# Nanobody designs against a DUF3088 family protein

Target, DUF3088 family protein: MSDAVRADLFLLKPGFGDPAFPDDVFFDRYSALLEGVLVAFPKLASAIQVHHVDFERPRREVIRLAGENCQTLPRLVLPPGLGSHHATDEFEGRRSVAGATSIVAVLVELYDIPPPHP

Starting nanobody binder, numbered sequentially along the chain: EVQLVESGGGLVQPGGSLRLSCAASGRTSSIDAMGWFRQAPGKGRELVASIITDTGRRYYPDSVEGRFTISRDNAKRMVYLQMNSLRAEDTAVYYCAADDPEKVDPTFGYWGQGTQVTVSS

Backbone model:
């Protein structure tokens, strides 16, 4: 057995600005949705490390694990050797996927949580 | 997916006006925000107008405020940029852009092909 590599889930910190709308402060509804999934299924904490990331590029923590071309958030980066047809991005031996819909599909498939109600 | 097509660019004299149009098609019901960007030769893309679709809230940088107006016709799935009091420094390729709310990034997720605006006497 040993120190298994956890998946890495990158979420946006709430309370960010966006230069396209400079007078406003936002939260990301889909990062918030995934926070709710983590609360609902606490068993995920042993398999998934959560990172809270600023809005601005470069998102260096994300680049390190998913590559410069895969900085969109929310993003799940799977451990080496683990894959899903929902996670088609690849960088240095790890698969990843952005977007809450695809991320939840991976969690259902690989981490044994119930599917979202249709 | 979302497809964006710009039109209305052209050659105009300083002080003149142009109206750019952006037709959106595809899965447009998920778009929460749209914007216009411009890119002059050798420079980066610059936001010139943005709009939040459900509130109609609009934003402009100082360089164009008072001269440019963004508007939207939801029934026709159109976004417009009215450009008045045009100056030589407004010469650029103008791009329409729309958000992808599931994949958050400082750049918008969908972009049109661009339309050239040239302000010259």
């Amino acid at each position: 057995m040993s120190d298994a590599v956890r998946a890495d889930l990158f979420l946006l910190k709430p309370g960010f600005g966006d230069p396209a709308f400079p007078d406003d402060v936002f939260f990301d509804r889909y990062s918030a949705l995934l926070e709710g999934v983590l609360v609902a299924f606490p068993k995920l904490a042993s398999a998934i490390q959560v990172h809270h990331v600023d809005f601005e590029r470069p998102r260096r923590e994300v680049i390190r694990l998913a590559g410069e071309n895969c900085q969109t958030l929310p993003r799940l980066v799977l451990p080496p050797g683990l894959g899903s047809h929902h996670a088609t991005d690849e960088f240095e031996g790890r698969r990843s996927v952005a977007g809450a819909t695809s991320i939840v599909a991976v969690l259902v498939e690989l981490y044994d949580i119930p599917p979202p109600h249709p | 997916e979302v497809q964006l097509v710009e039109s209305g660019g052209g050659l105009v004299q300083p002080g003149g006006s142009l109206r750019l149009s952006c037709a959106a098609s595809g899965r447009t019901s998920s778009i929460d925000a749209m914007g216009w960007f411009r890119q002059a030769p050798g420079k980066g893309r610059e936001l010139v107008a943005s709009i939040i679709t459900d509130t109609g809230r609009r934003y402009y940088p100082d360089s164009v405020e008072g001269r440019f107006t963004i508007s939207r016709d939801n029934a026709k799935r159109m976004v417009y940029l009215q450009m008045n009091s045009l100056r030589a420094e407004d010469t650029a390729v103008y791009y329409c852009a729309a958000d992808d709310p599931e994949k958050v990034d400082p750049t918008f997720g969908y972009w049109g092909q661009g339309t050239q605006v040239t302000v010259s006497s």

Every structure here, and every gain, loss or tie in binding, is computed rather than measured.

## Design 1: A33D

Under A33D, the interface is predicted to become much weaker. In the starting binder, A33 of CDR1 rests against target F21. With aspartate, the complex cannot be modelled reliably, probably because a charged group is costly to bury beside an aromatic ring. The starting design remains the incumbent.

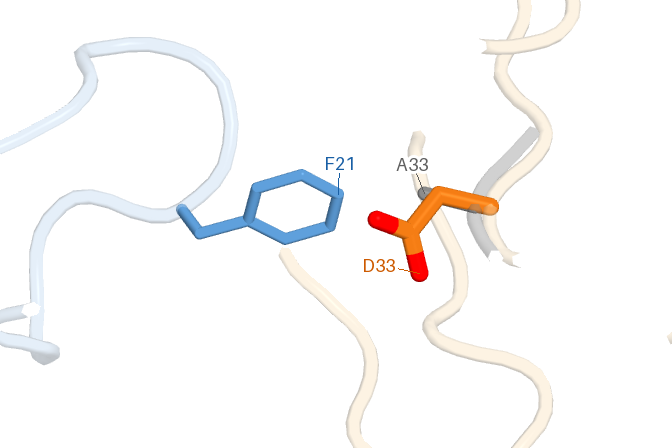
A33D laid onto the earlier design's pose beside target F21, with the old side chain gray, the new one orange and the target blue. In every panel, a dashed line is a polar contact in that particular model; only those that persist from model to model count as bonds in the text.

## Design 2: V104N

Predicted binding after V104N is on par with the incumbent's. V104 in CDR3 nestles among target L12, D28 and F55, and its backbone hydrogen-bonds to target R59 and L73. Asparagine trades all this for contact with target Y30, while binder E102 loses Y30 and the target T101 backbone. New contacts may compensate: binder L47, Y59 and P101 reach target P22, D24 and Y30, respectively. V104 stays.

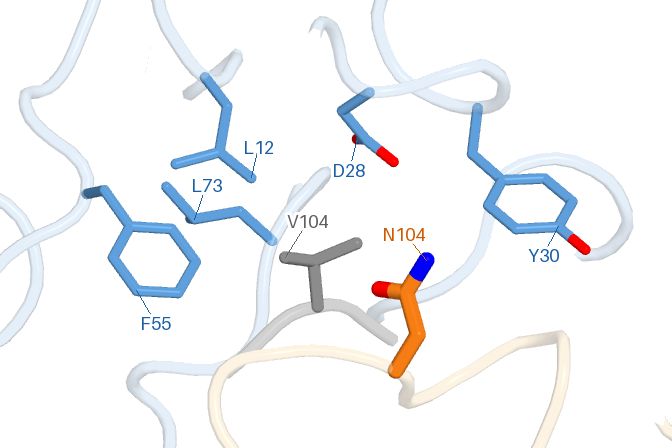
V104N with target L12, D28, Y30, F55 and L73.

## Design 3: D32W and S50M

Change: D32W with S50M. Predicted verdict: strongly destabilizing for binding. D32 in CDR1 forms a salt bridge with target R29, while S50 in CDR2 hydrogen-bonds to the target A20 backbone and touches F21. Both replacements are bulkier and remove those polar groups, and no dependable binding mode emerges. Either could be responsible, and neither is kept.

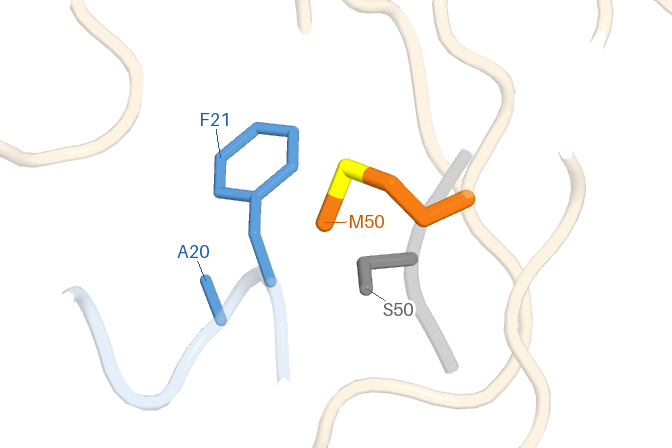
S50M beside target A20 and F21.

## Design 4: Y59S

The computed binding verdict for Y59S: worsened. The ring of Y59 in CDR2 lies against target P22, a favorable pairing of aromatic and proline rings. Serine is presumably too short to replace it, and the binder's placement becomes uncertain. Y59 stays.

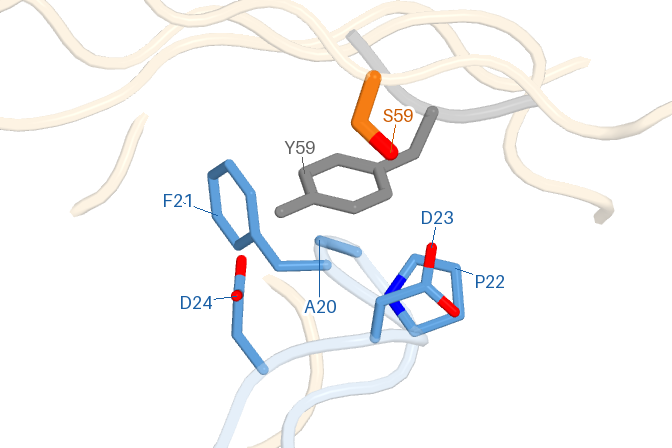
Y59S beside the target stretch from A20 to D24.

## Design 5: R57K

With R57K, the modelled interface becomes stronger. Binder R57 in CDR2 leans on target D24 and forms a salt bridge with it. Lysine keeps the bridge without the additional packing, while binder Y59 now reaches D24 and framework residue L47 reaches target P22. The slimmer cation may let its neighbors settle closer to this target loop. This design becomes the incumbent.

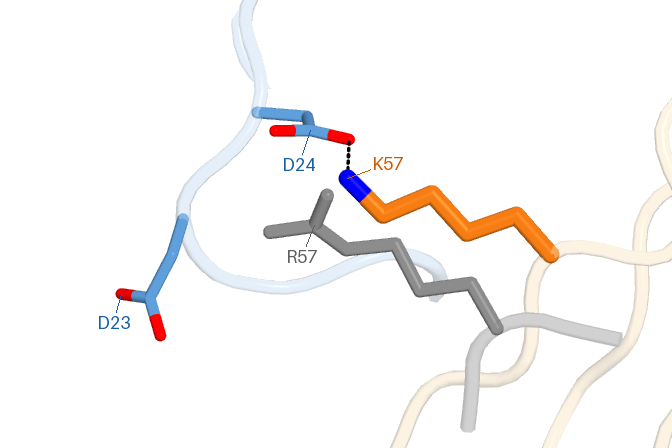
Binder R57K near target D23 and D24.

## Design 6: D32E

Binding after D32E is expected to be worse than the incumbent's. The longer acid keeps the salt bridge to target R29 and adds a hydrogen bond to Y30 in the same helix. CDR3 contacts shift too, gaining target G99, F16 and packing against R59, but binder V104 loses its hydrogen bond to R59, and binder D105 and P106 lose target T72 and F55, respectively. These losses may outweigh the gains. D32E is dropped.

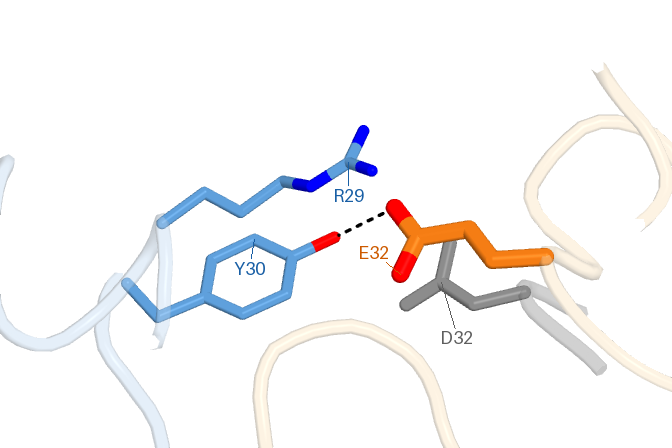
D32E with target R29 and Y30.

## Design 7: V104T

The V104T substitution is computed to destabilize binding. Threonine has valine's shape but swaps a methyl for a hydroxyl. It keeps target L12, D28 and L73, hydrogen-bonds to D28 and reaches F16, but loses F55 and the bond to R59. Binder P106 also loses F55, and binder E102 loses target A100. The new polar contact apparently does not repay this rearrangement, so V104 stays.

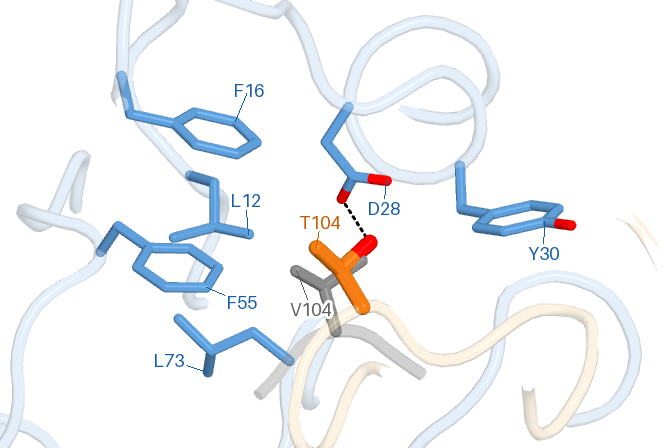
V104T among target L12, F16, D28, Y30, F55 and L73.

## Design 8: K103R

For K103R, the predicted verdict is improved binding. In the incumbent, K103 of CDR3 touches target A98. Arginine spreads across target T72, A98 and G99 and hydrogen-bonds to the A98 backbone. Its flat guanidinium group likely helps by covering more surface and donating to a backbone carbonyl. The incumbent now carries R57K and K103R.

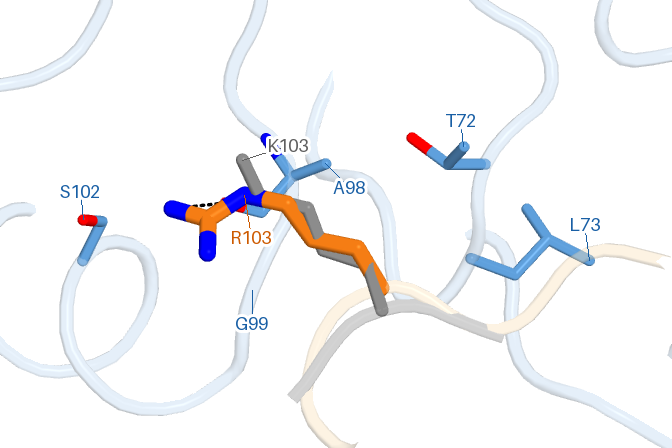
K103R with target T72, L73, A98, G99 and S102.

## Design 9: S50G

S50G is predicted to leave the interface far weaker. Glycine removes the binder side chain that hydrogen-bonds to the target A20 backbone and touches F21, and the model finds no trustworthy pose. Since this substitution stands alone, it suggests that the small hydroxyl side chain is an important anchor. S50 stays.

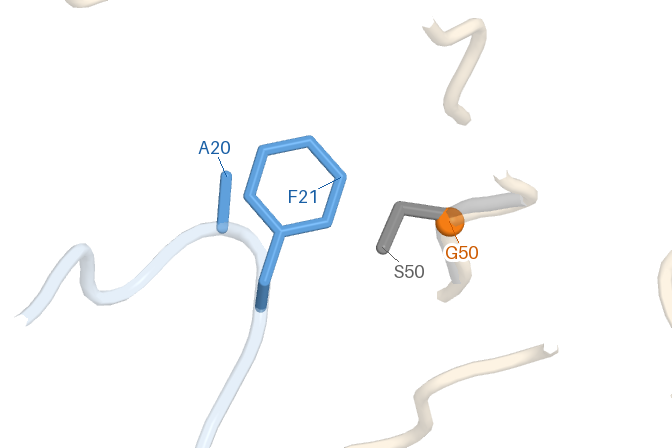
S50G laid onto the earlier design's pose, beside target A20 and F21.

## Design 10: D105I

After D105I, computed binding falls far below the incumbent's. D105 in CDR3 forms salt bridges with target R57 and R59 and rests against T72. Isoleucine offers these arginines no countercharge, the likely reason that the complex no longer has a well-defined geometry. D105 stays.

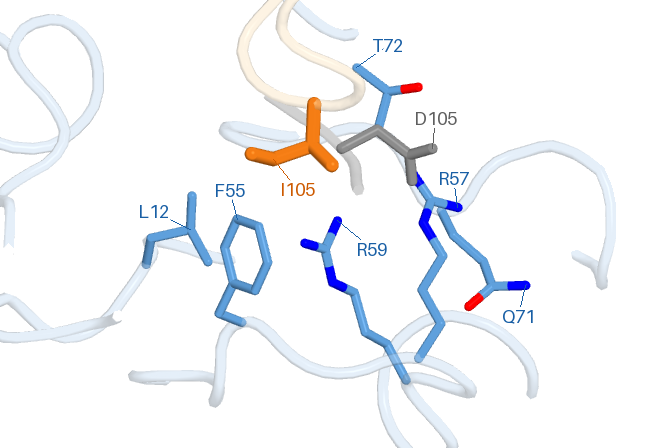
D105I with target L12, F55, R57, R59, Q71 and T72.

## Design 11: D32N and S50T

Change: D32N with S50T. Predicted verdict: stabilizing for binding. Binder N32 gives up the salt bridge and only grazes target R29. Binder T50 preserves the hydrogen bond to the target A20 backbone and the contact with F21, and now also presses against A20. Its extra methyl is a plausible source of the gain, but neither substitution is tested alone. Both join the incumbent.

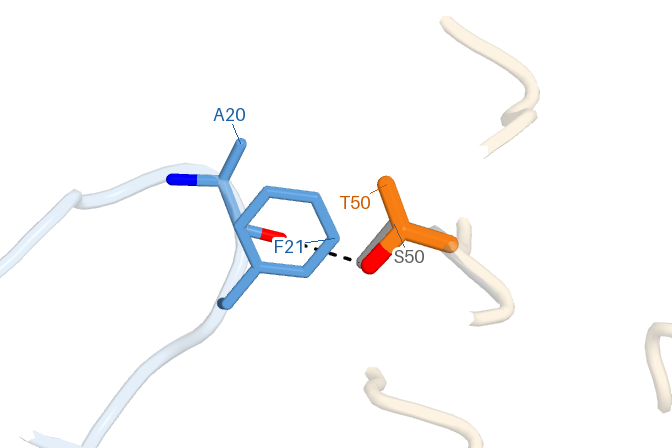
S50T beside target A20 and F21.

## Design 12: T50Q and E102Y

The modelled verdict for T50Q with E102Y: binding is greatly worsened. Glutamine replaces the compact binder hydroxyl at target A20 with a longer amide. E102 in CDR3 touches target Y30 and hydrogen-bonds to the backbone of target A100 and T101 and to the T101 side chain. A carboxylate suits such a helix start, and tyrosine is a poor mimic. The pose becomes unreliable, with no way to separate the two effects. Both are dropped.

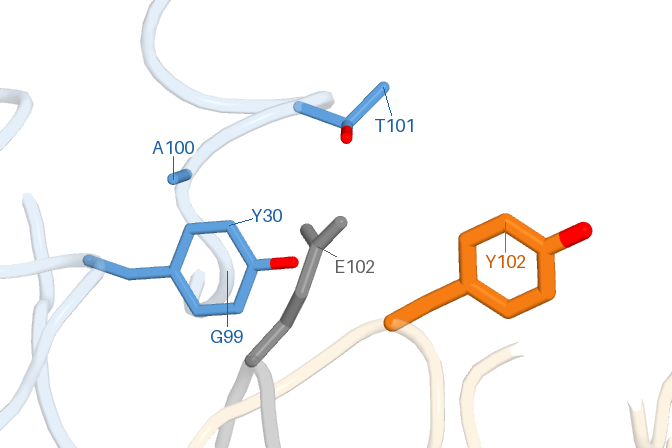
E102Y laid onto the earlier design's pose, with target Y30, G99, A100 and T101.

## Design 13: I52V

Under I52V, the interface is expected to weaken. I52 in CDR2 contacts target F21, as does valine, while binder R103 loses target T72. The shorter side chain may cover the ring less fully, though the contacts do not settle the cause. I52 stays.

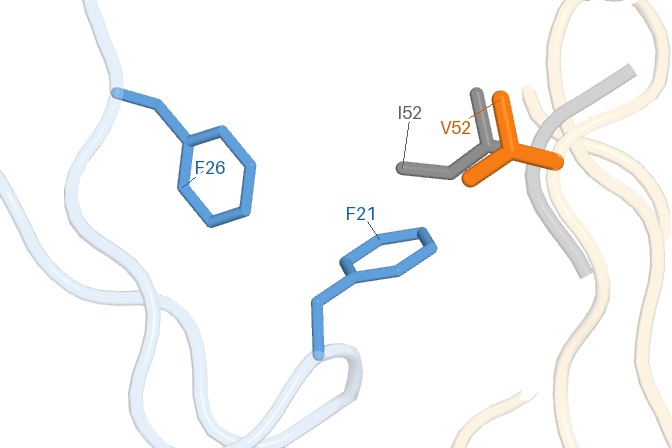
I52V near target F21 and F26.

## Design 14: V104W

Predicted binding with V104W is much worse than the incumbent's. Tryptophan keeps target L12 and F55 and adds F16, D28 and Y30, but the backbone hydrogen bonds to target R59 and L73 disappear. Despite new hydrogen bonds elsewhere, binder T50, E102 and R103 lose contacts with target A20, A100 and T72, respectively. The large ring seems to push CDR3 out of position. V104 stays.

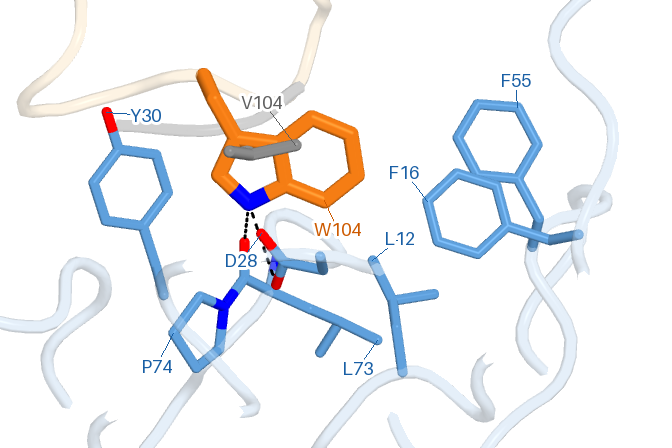
V104W with the old binder laid onto the new pose, among target L12, F16, D28, Y30, F55, L73 and P74.

## Design 15: Y59S

Y59S, now made in the updated incumbent, is modelled as destabilizing for binding. Here binder Y59 covers target F21, P22 and D24 and hydrogen-bonds to D24. Serine merely brushes target A20 and P22, and binder L47 loses P22 as well. Together with design 4, this suggests that the loop calls for tyrosine's reach and broad face. Y59 stays.

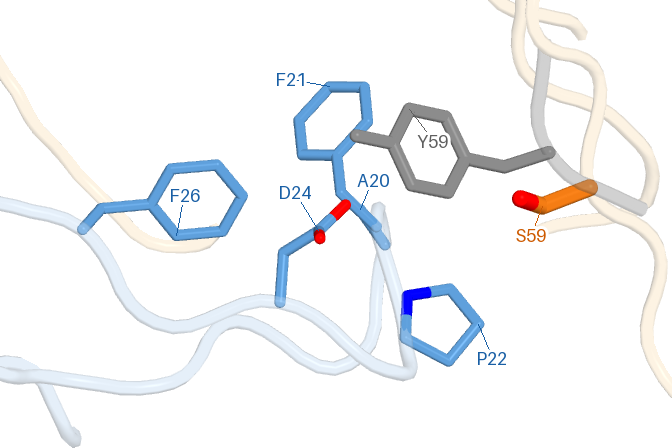
Y59S with target A20, F21, P22, D24 and F26.

## Design 16: V104I

Computed verdict, V104I in the binder: binding worsened. Isoleucine keeps valine's contacts with target L12 and F55 and its backbone hydrogen bonds to target R59 and L73. The unchanged contacts do not explain the decline, although the extra carbon may crowd the site. V104 stays.

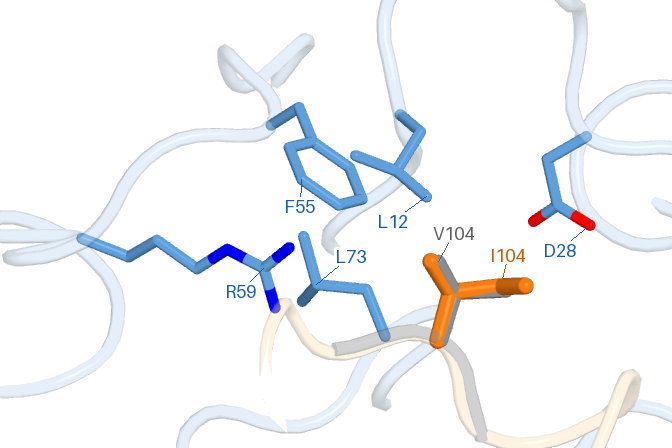
V104I among target L12, D28, F55, R59 and L73.

## Design 17: A33G

With A33G, the predicted interface is neither stronger nor weaker. Without the methyl, the binder has little contact with target F21 at this position. Binder L47 also loses target P22, and binder D99 comes near the like-charged target D18. The methyl appears dispensable, which suggests that A33D suffers from added charge or bulk. A33 is retained.

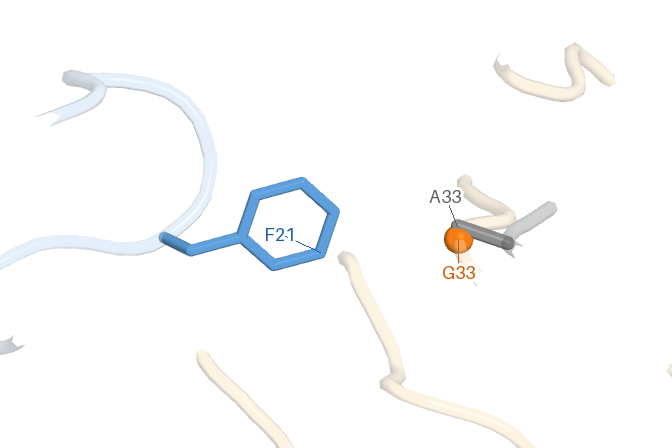
A33G beside target F21.

## Design 18: N32Q and D105E

Binding after N32Q with D105E is predicted to be far worse than the incumbent's. Where binder N32 skims target R29, glutamine lies against it and hydrogen-bonds to R29 and Y30. Binder E105 keeps the salt bridges to target R57 and R59 but loses T72. Binder T50 loses packing with target A20, and binder E102 loses target Y30 and A100. The longer side chains may displace the binder, but neither can be singled out. Both are dropped.

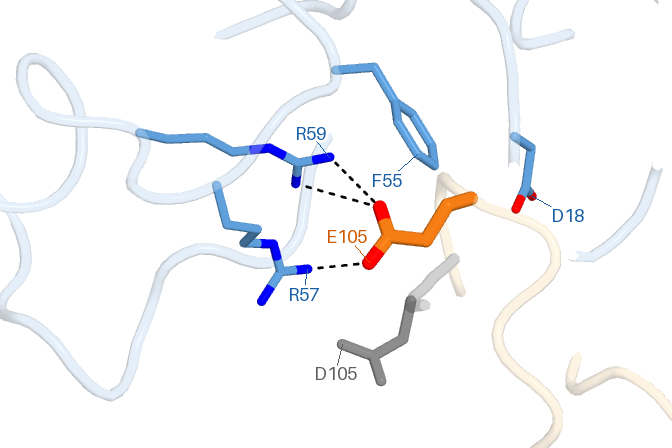
D105E with the old binder laid onto the new pose, near target D18, F55, R57 and R59.

## Best design

Design 11 is the best overall, carrying D32N, S50T, R57K and K103R. Its interface is modelled with confidence, and its predicted binding is far better than that of the starting nanobody.

Final sequence: EVQLVESGGGLVQPGGSLRLSCAASGRTSSINAMGWFRQAPGKGRELVATIITDTGKRYYPDSVEGRFTISRDNAKRMVYLQMNSLRAEDTAVYYCAADDPERVDPTFGYWGQGTQVTVSS

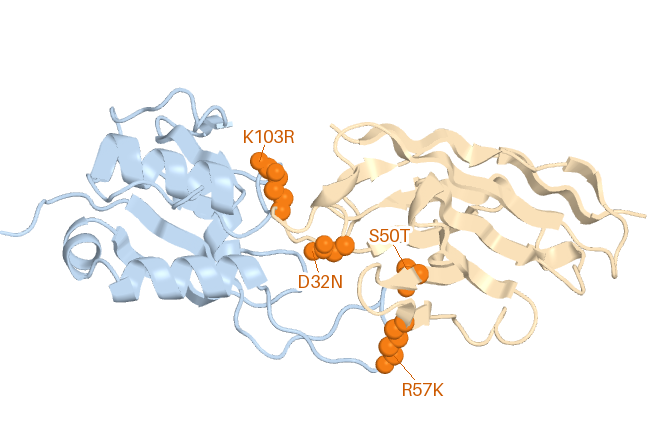
The final complex, with the target pale blue, the binder pale orange and the side chains that differ from the start as orange spheres.

## What the target wants

Along the target loop from A20 to D24, the predictions favor a small hydroxyl side chain at binder position 50, isoleucine at 52, lysine at 57 and tyrosine at 59. These supply a backbone hydrogen bond, nonpolar cover and a countercharge, supported by binder L47 and F108. Binder position 33 accepts alanine or glycine, and position 32 can do without its salt bridge, at least alongside T50.

In CDR3, the predictions favor arginine at 103 against target T72, A98 and G99, and aspartate at 105 facing target R57 and R59. Binder E102 bonds to the helix at target A100 and T101, and binder P106 meets target F55 and R57, though neither is tested alone. Valine suits binder position 104, where only asparagine ties it, through different contacts.

The predictions argue against aspartate at binder position 33, glutamate at 32, trimming 50, 52 or 59, replacing the acid at 105 with a hydrophobe, and threonine or larger hydrophobes at 104. Added local contacts repeatedly fail to improve predicted binding when established CDR3 hydrogen bonds are lost along the way.